# A minibinder for a bacterial acyl carrier protein

The target is a bacterial acyl carrier protein: MKTEIRYGINAIRELLRATGRTPGDIFTEGFDPRDVDFGLSIIWAGLLWQNRDLTVEEVGDFCDEEDGRYVALIGEATEKLISAFRRSFGLKDDEESEGKN

The starting binder is: SLEKLREELLELVEEAKKELKEIKKKIEEKAKKAKSEEEEKEVEEDIQLLKVYYIQYVLRADYLIVANNPAEANPELYEEIQKRLEEIYKEVFN

Predicted structure:
Amino acid sequence: MKTEIRYGINAIRELLRATGRTPGDIFTEGFDPRDVDFGLSIIWAGLLWQNRDLTVEEVGDFCDEEDGRYVALIGEATEKLISAFRRSFGLKDDEESEGKN
Amino acid sequence: SLEKLREELLELVEEAKKELKEIKKKIEEKAKKAKSEEEEKEVEEDIQLLKVYYIQYVLRADYLIVANNPAEANPELYEEIQKRLEEIYKEVFN
């Protein structure tokens, strides 16, 4: 499984279909990362761009292969969501200046 | 209005400060009681999750700014709010 997380428009669309939550809901309310059902959906959507046939169940199994993998992935996913949002709306998109843009 | 947006953002910053410090306190209490390698690992995971909560506050602030006046209108407000959130980060994550 390729593990690079990225959120484009298709990733956001699939997240909506899987959870019933809109980008606005996520961005205004946040989510509880301990809610594994929702958290797995977020991780799954971020992996789809390189793993187009991936299921949420497979993401769950992948997280179970190693202790702490879920926490690492949900952390990365949340950072990537903010980066994708900032790029989309022209905000400053990176605390680190190296290699951005 | 810009003044109303700023008030809403400052309320969000205060909410973030209160909640993140409360969670940090709970993590610190758990860390003092941790006796096993497994318990110590759980504390480290709790710290990683605390960063997720912080990042969500940053995202919520970004969204409020964009939703009320995207593009050029609020670069100064955006930077001010970012600096306040960075101060919270330093206080919470030392």
């Amino acid at each position: 499984m390729k593990t690079e997380i990225r959120y484009g428009i298709n990733a956001i669309r699939e997240l909506l279909r899987a959870t019933g939550r809109t980008p606005g809901d996520i961005f205004t309310e946040g989510f509880d990362p301990r809610d594994v059902d929702f958290g797995l959906s977020i991780i799954w959507a971020g992996l789809l761009w390189q793993n187009r046939d991936l299921t949420v169940e497979e993401v769950g199994d992948f997280c179970d292969e190693e202790d702490g993998r879920y926490v690492a992935l949900i952390g990365e996913a949340t950072e990537k969501l903010i980066s994708a949002f900032r790029r989309s709306f022209g905000l400053k998109d990176d605390e680190e200046s190296e290699g951005k843009n | 209005s810009l003044e109303k947006l700023r008030e809403e953002l400052l309320e969000l910053v205060e909410e973030a400060k209160k909640e993140l410090k409360e969670i940090k306190k709970k993590i610190e209490e758990k860390a003092k009681k941790a006796k096993s390698e497994e318990e110590e690992k759980e504390v480290e995971e709790d710290i990683q999750l605390l960063k997720v909560y912080y990042i969500q506050y940053v995202l919520r602030a970004d969204y409020l700014i964009v939703a009320n006046n995207p593009a050029e209108a609020n670069p100064e407000l955006y930077e001010e709010i970012q600096k306040r959130l960075e101060e919270i980060y330093k206080e919470v994550f030392n």

Every structure and binding outcome here comes from computation rather than experiment.

## The binder's second and third helices

We begin with Gln48→Arg in the binder's second helix, and what it does, basically, is leave predicted binding as it was. Either side chain rests against the target's Val71. A salt bridge appears elsewhere, from binder Lys51 to target Glu79, but brings no clear benefit, so we keep the starting sequence as the working design.

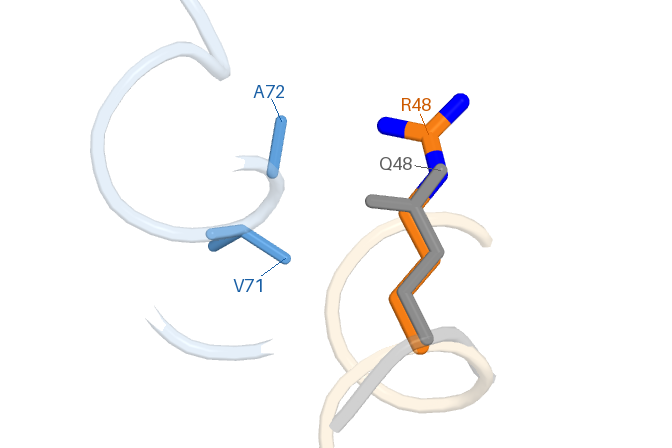
Gln48→Arg near target Val71 and Ala72, with the old side chain gray, the new one orange and the target's residues blue. In every panel, a dashed line is a polar contact in that particular model; a bond that most other predictions lack is treated as absent in the text.

Tyr63→Trp, further along that helix, is expected to leave affinity intact. Both rings lie against the target's Gly24, Phe27, Thr28 and Phe85, so the larger one finds no new partner. Tyrosine stays.

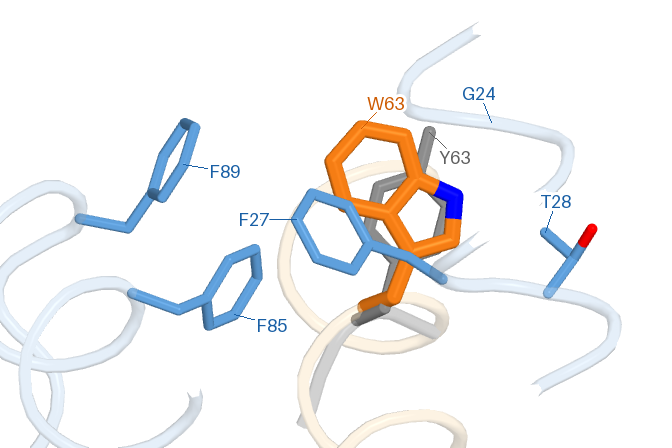
Tyr63→Trp with target Gly24, Phe27, Thr28 and Phe85.

For Arg60→Gln, the prediction is again unchanged binding. Arginine touches the target's Phe27, and glutamine touches Thr28 instead. The positive charge seems dispensable in this setting, but removing it gains nothing, and we keep arginine.

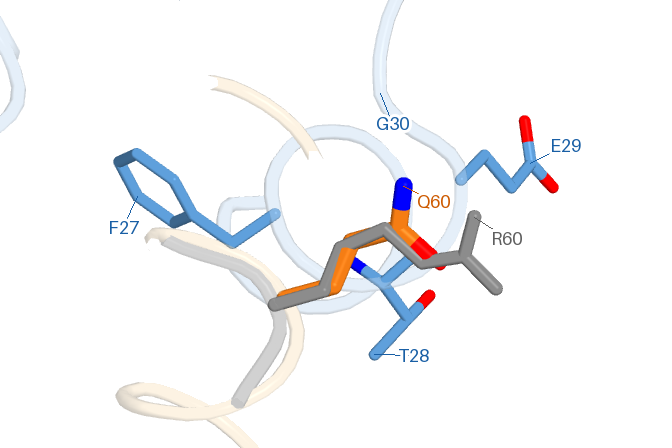
Arg60→Gln with target Phe27, Thr28, Glu29 and Gly30.

Once Glu45→Gln is introduced, the modelled binder is neither tighter nor weaker. The amide meets the target's Val71 just as the acid does, and binder Arg60 picks up target Glu29. Charge alone apparently matters little at 45, and the edit is dropped.

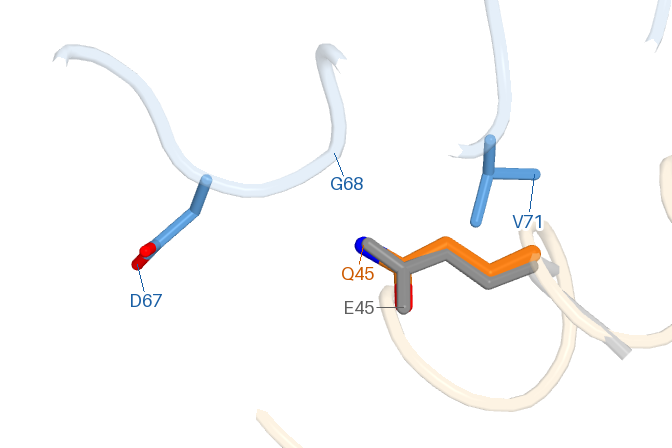
Glu45→Gln with target Asp67, Gly68 and Val71.

Over on the third helix, Gln82→Asp basically leaves predicted binding where it is. Glutamine only grazes the target's Arg86 and Lys92, and aspartate only grazes Arg86. An acid might be attracted to those basic residues, but it forms no salt bridge here, and we leave it out.

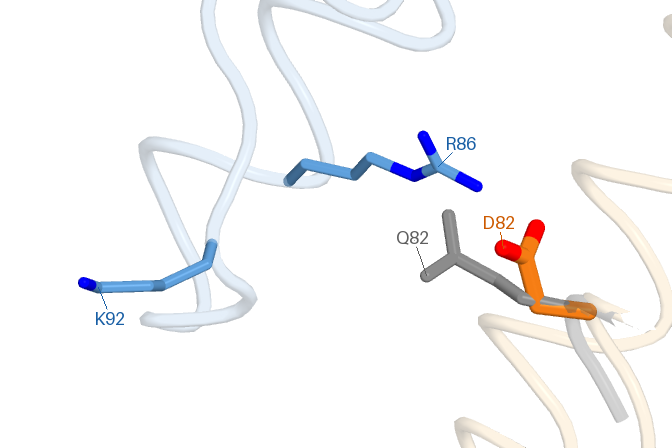
Gln82→Asp with target Arg86 and Lys92.

## Around the target's Val71

Glu45→Tyr in the binder is expected to raise affinity. Tyrosine keeps the contact with the target's Val71, and also lies against Gly68 and hydrogen-bonds to its backbone. Glycine leaves the backbone exposed, which plausibly suits a flat ring with a polar tip. Although binder Tyr78 loses some packing on target Lys92, Tyr45 enters the working design.

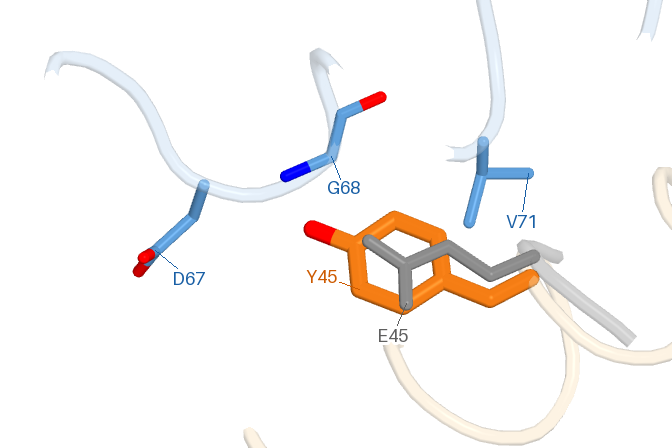
Glu45→Tyr with target Asp67, Gly68 and Val71.

With Leu49→Gln, predicted binding falls far below that of the working design. Leucine sits against the target's Pro33 and Val71, both nonpolar. The glutamine variant cannot be placed reliably, so we have no new contacts to inspect, but a polar amide probably suits that greasy patch poorly. Leucine remains.

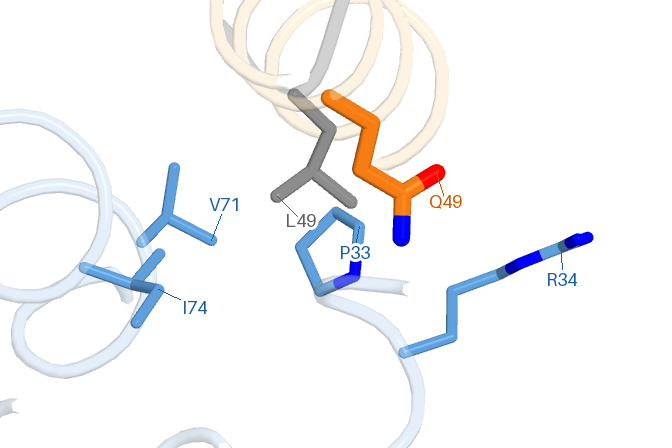
Leu49→Gln with target Pro33, Arg34, Val71 and Ile74.

Once Tyr45→Asn is introduced, we have a weaker binder in the model. Asparagine still touches the target's Val71, but both the packing and the hydrogen bond at Gly68 disappear. Glutamate and glutamine also miss Gly68, which suggests that reaching it is tyrosine's advantage. We hold on to tyrosine.

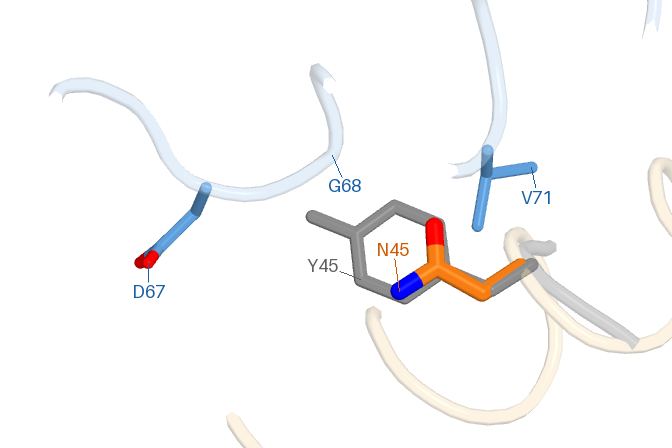
Tyr45→Asn with target Asp67, Gly68 and Val71.

## The middle of the second helix

What Ile55→Leu does is boost predicted binding, and by a large margin. Both isomers contact the target's Thr78, Glu79 and Ile82, so their partners do not explain the gain. Leucine branches further from the backbone and favors helices, which may let this one seat better.

Elsewhere, binder Arg60 gains target Gly30, and binder Asp62 and Tyr78 gain contacts with target Arg86, while binder Gln56 slips off target Gly30. We carry Leu55 forward.

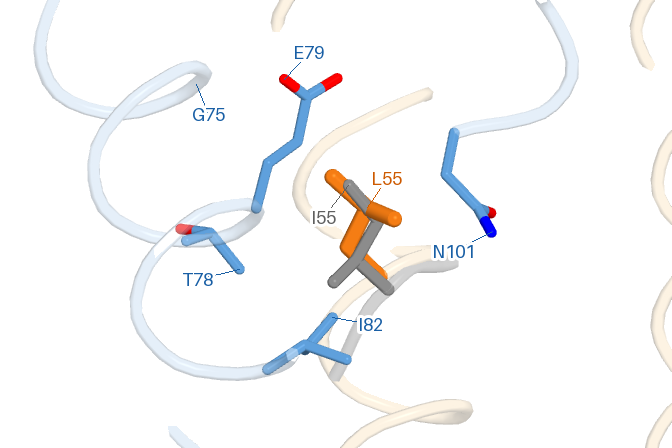
Ile55→Leu with target Gly75, Thr78, Glu79 and Ile82.

Val52→Leu is expected to lower affinity sharply. Leucine keeps valine's partners, the target's Pro33 and Ile74, and adds Gly75. But binder Tyr45, Leu49 and Leu59 lose their packing on target Gly68, Pro33 and Phe85, respectively. The longer side chain may be propping the helix away from the surface, and valine stays.

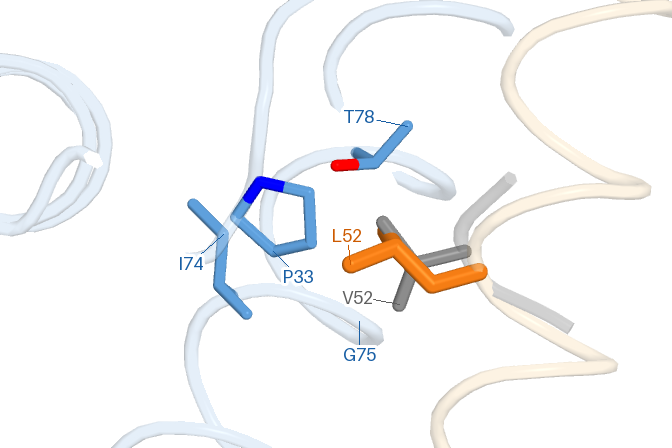
Val52→Leu with target Pro33, Ile74, Gly75 and Thr78.

For Gln56→Asn, the computed verdict is improved binding. The shorter amide preserves both the packing on the target's Phe31 and the hydrogen bond to its backbone, and adds Gly30. Binder Val52 now reaches Phe31 too, although binder Leu59 loses target Phe85. Making the same bond from a shorter side chain may draw this loop closer. Asn56 joins Tyr45 and Leu55 in the working design.

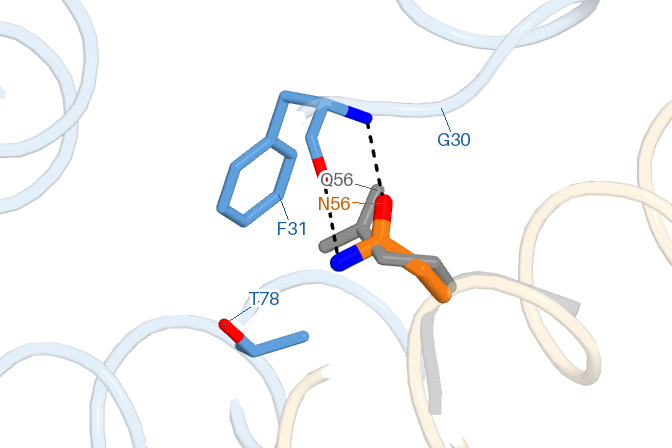
Gln56→Asn with target Gly30, Phe31 and Thr78.

Once Asn56→Phe is introduced, the binder is predicted to be weaker. The ring touches the target's Phe31, Phe38, Ile42 and Thr78, and binder Leu59 and Arg60 gain packing as well. Yet Gly30 is lost, along with the hydrogen bond to Phe31 that both amides make. The extra nonpolar contact apparently cannot compensate, so we keep asparagine.

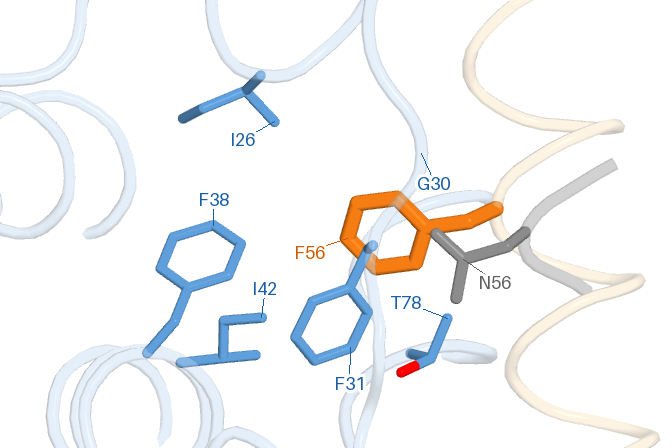
Asn56→Phe with target Gly30, Phe31, Phe38, Ile42 and Thr78.

Leu59→Ile does basically nothing to predicted binding. Both isomers nestle against the target's Phe27 and Ile82, and binder Val52 adds a contact with target Thr78. Branching seems to matter much less here than at 55, and leucine is retained.

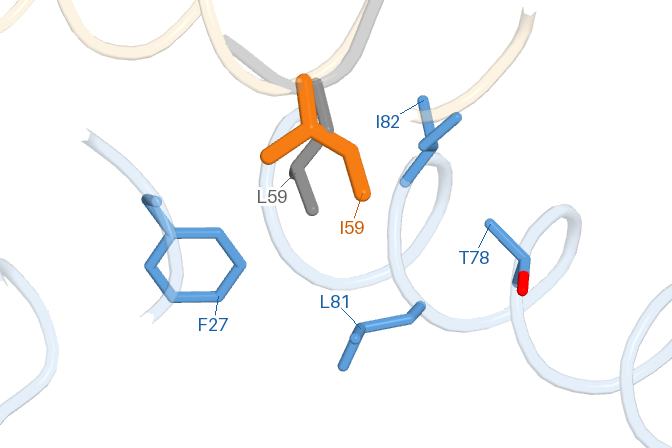
Leu59→Ile with target Phe27, Leu81 and Ile82.

Val52→Phe is expected to cost a great deal of affinity. The ring keeps the target's Phe31, Pro33 and Ile74 and adds Thr78. However, binder Tyr53 loses its hydrogen bond to target Asp32, and binder Asn56 its packing on Phe31. As with leucine, extra bulk at 52 seems to unseat the neighbors, so we stay with valine.

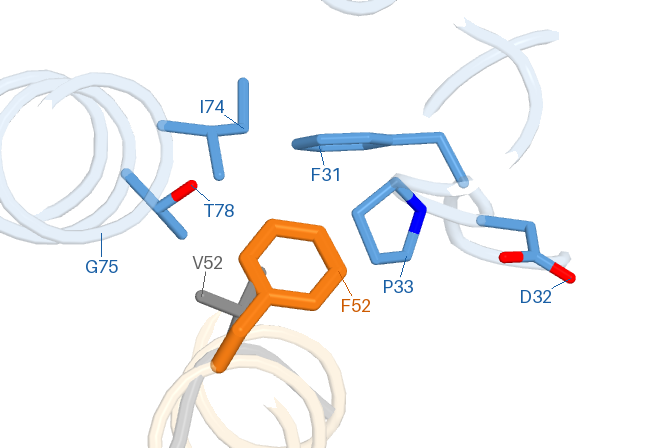
Val52→Phe with target Phe31, Asp32, Pro33, Ile74 and Thr78.

## Facing the target's Phe27 and Pro33

With Tyr63→Leu, the prediction is much weaker binding. Leucine still meets the target's Phe27 and Phe85 but misses Thr28. Binder Arg60 loses its hydrogen bond to the Thr28 backbone and its contact with target Glu29, and binder Val52 loses target Phe31. Since tryptophan is tolerated in the earlier trial, this site probably needs a broad aromatic face. We keep Tyr63.

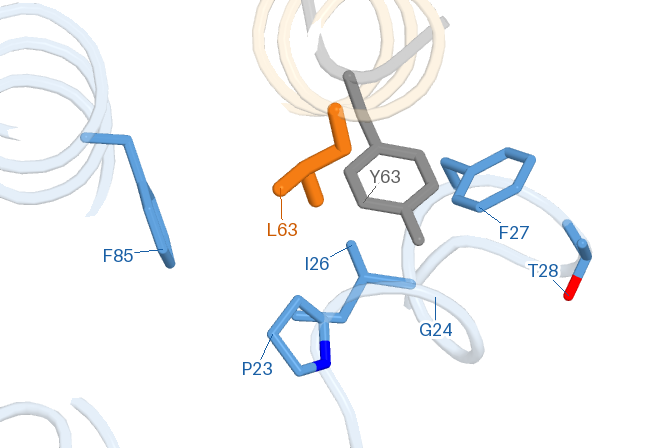
Tyr63→Leu with target Phe27, Thr28 and Phe85.

Once Leu59→Tyr is introduced, modelled binding weakens. Tyrosine retains the target's Phe27 and Ile82 and adds Phe85, so the contacts alone do not explain the drop. A bulky ring with a hydroxyl may fit this nonpolar site less well than leucine or isoleucine. The edit is set aside.

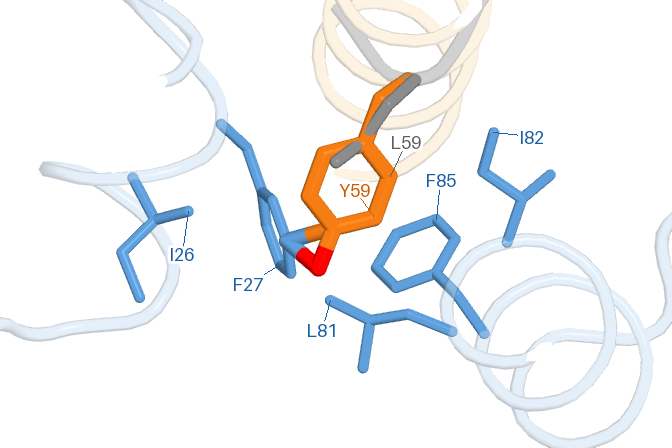
Leu59→Tyr with target Phe27, Leu81, Ile82 and Phe85.

What Leu49→Val does is reduce predicted binding. Leucine leans on the target's Pro33, whereas valine merely brushes Pro33, Arg34 and Val71. Binder Tyr45 also loses target Gly68, binder Val52 loses target Phe31, and the salt bridge from binder Lys51 to target Glu79 breaks. Taken with the glutamine trial, this suggests that 49 needs both reach and nonpolar character, and leucine stays.

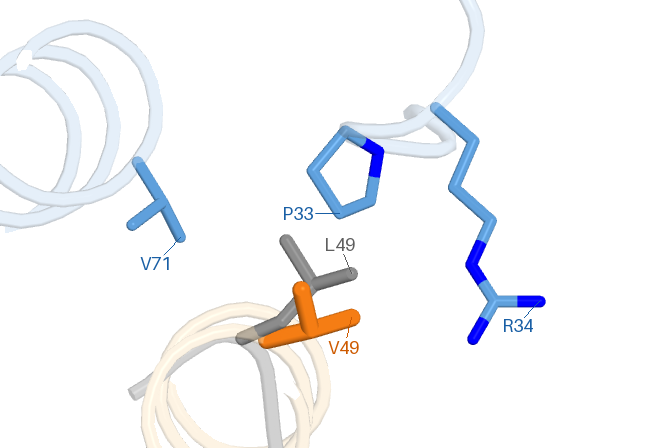
Leu49→Val with target Pro33, Arg34 and Val71.

## The interface as a whole

The best design overall carries Glu45→Tyr/Ile55→Leu/Gln56→Asn. It is predicted to bind far better than the starting binder, and its interface is modelled with confidence.

Its sequence is: SLEKLREELLELVEEAKKELKEIKKKIEEKAKKAKSEEEEKEVEYDIQLLKVYYLNYVLRADYLIVANNPAEANPELYEEIQKRLEEIYKEVFN

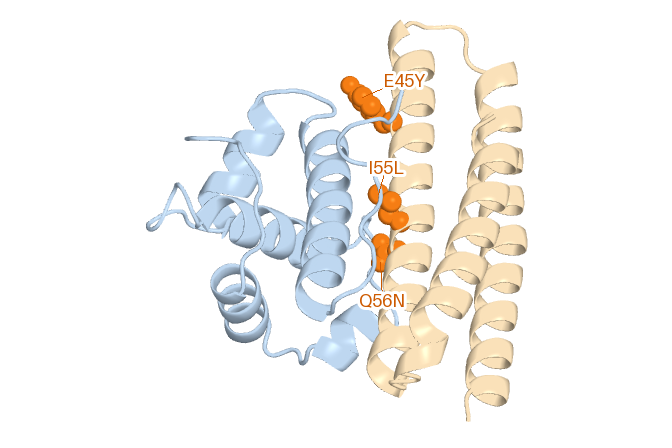
The final complex, with the target pale blue, the binder pale orange and the side chains that differ from the start shown as orange spheres.

So what does this target want? The predictions favor a helix with closely fitted nonpolar side chains. That means leucine at binder position 49 against target Pro33, a compact valine at 52 beside target Ile74, leucine at 55 against target Thr78 and Ile82, and leucine or isoleucine at 59 against target Phe27.

They also favor an aromatic ring toward each end of this stretch. Binder position 63 takes tyrosine or tryptophan near target Phe27 and Phe85, and 45 prefers tyrosine. In the final model, Tyr45 lies against target Asp67 and Gly68 without its earlier hydrogen bond, so the packing may be what counts. Between the rings, position 56 does best with a short amide that bonds to the target's Phe31 backbone.

Binder Tyr53 hydrogen-bonds to target Asp32, and binder Asp62 and Tyr78 engage target Arg86, but no trial edits these positions. The charge changes tried at binder positions 48, 60 and 82 make little predicted difference.

The predictions argue against extra bulk at binder position 52, a polar or shorter side chain at 49, a ring at 56 or 59, and giving up the ring at 45 or 63. Above all, they favor side chains that reach the target while letting their neighbors stay seated.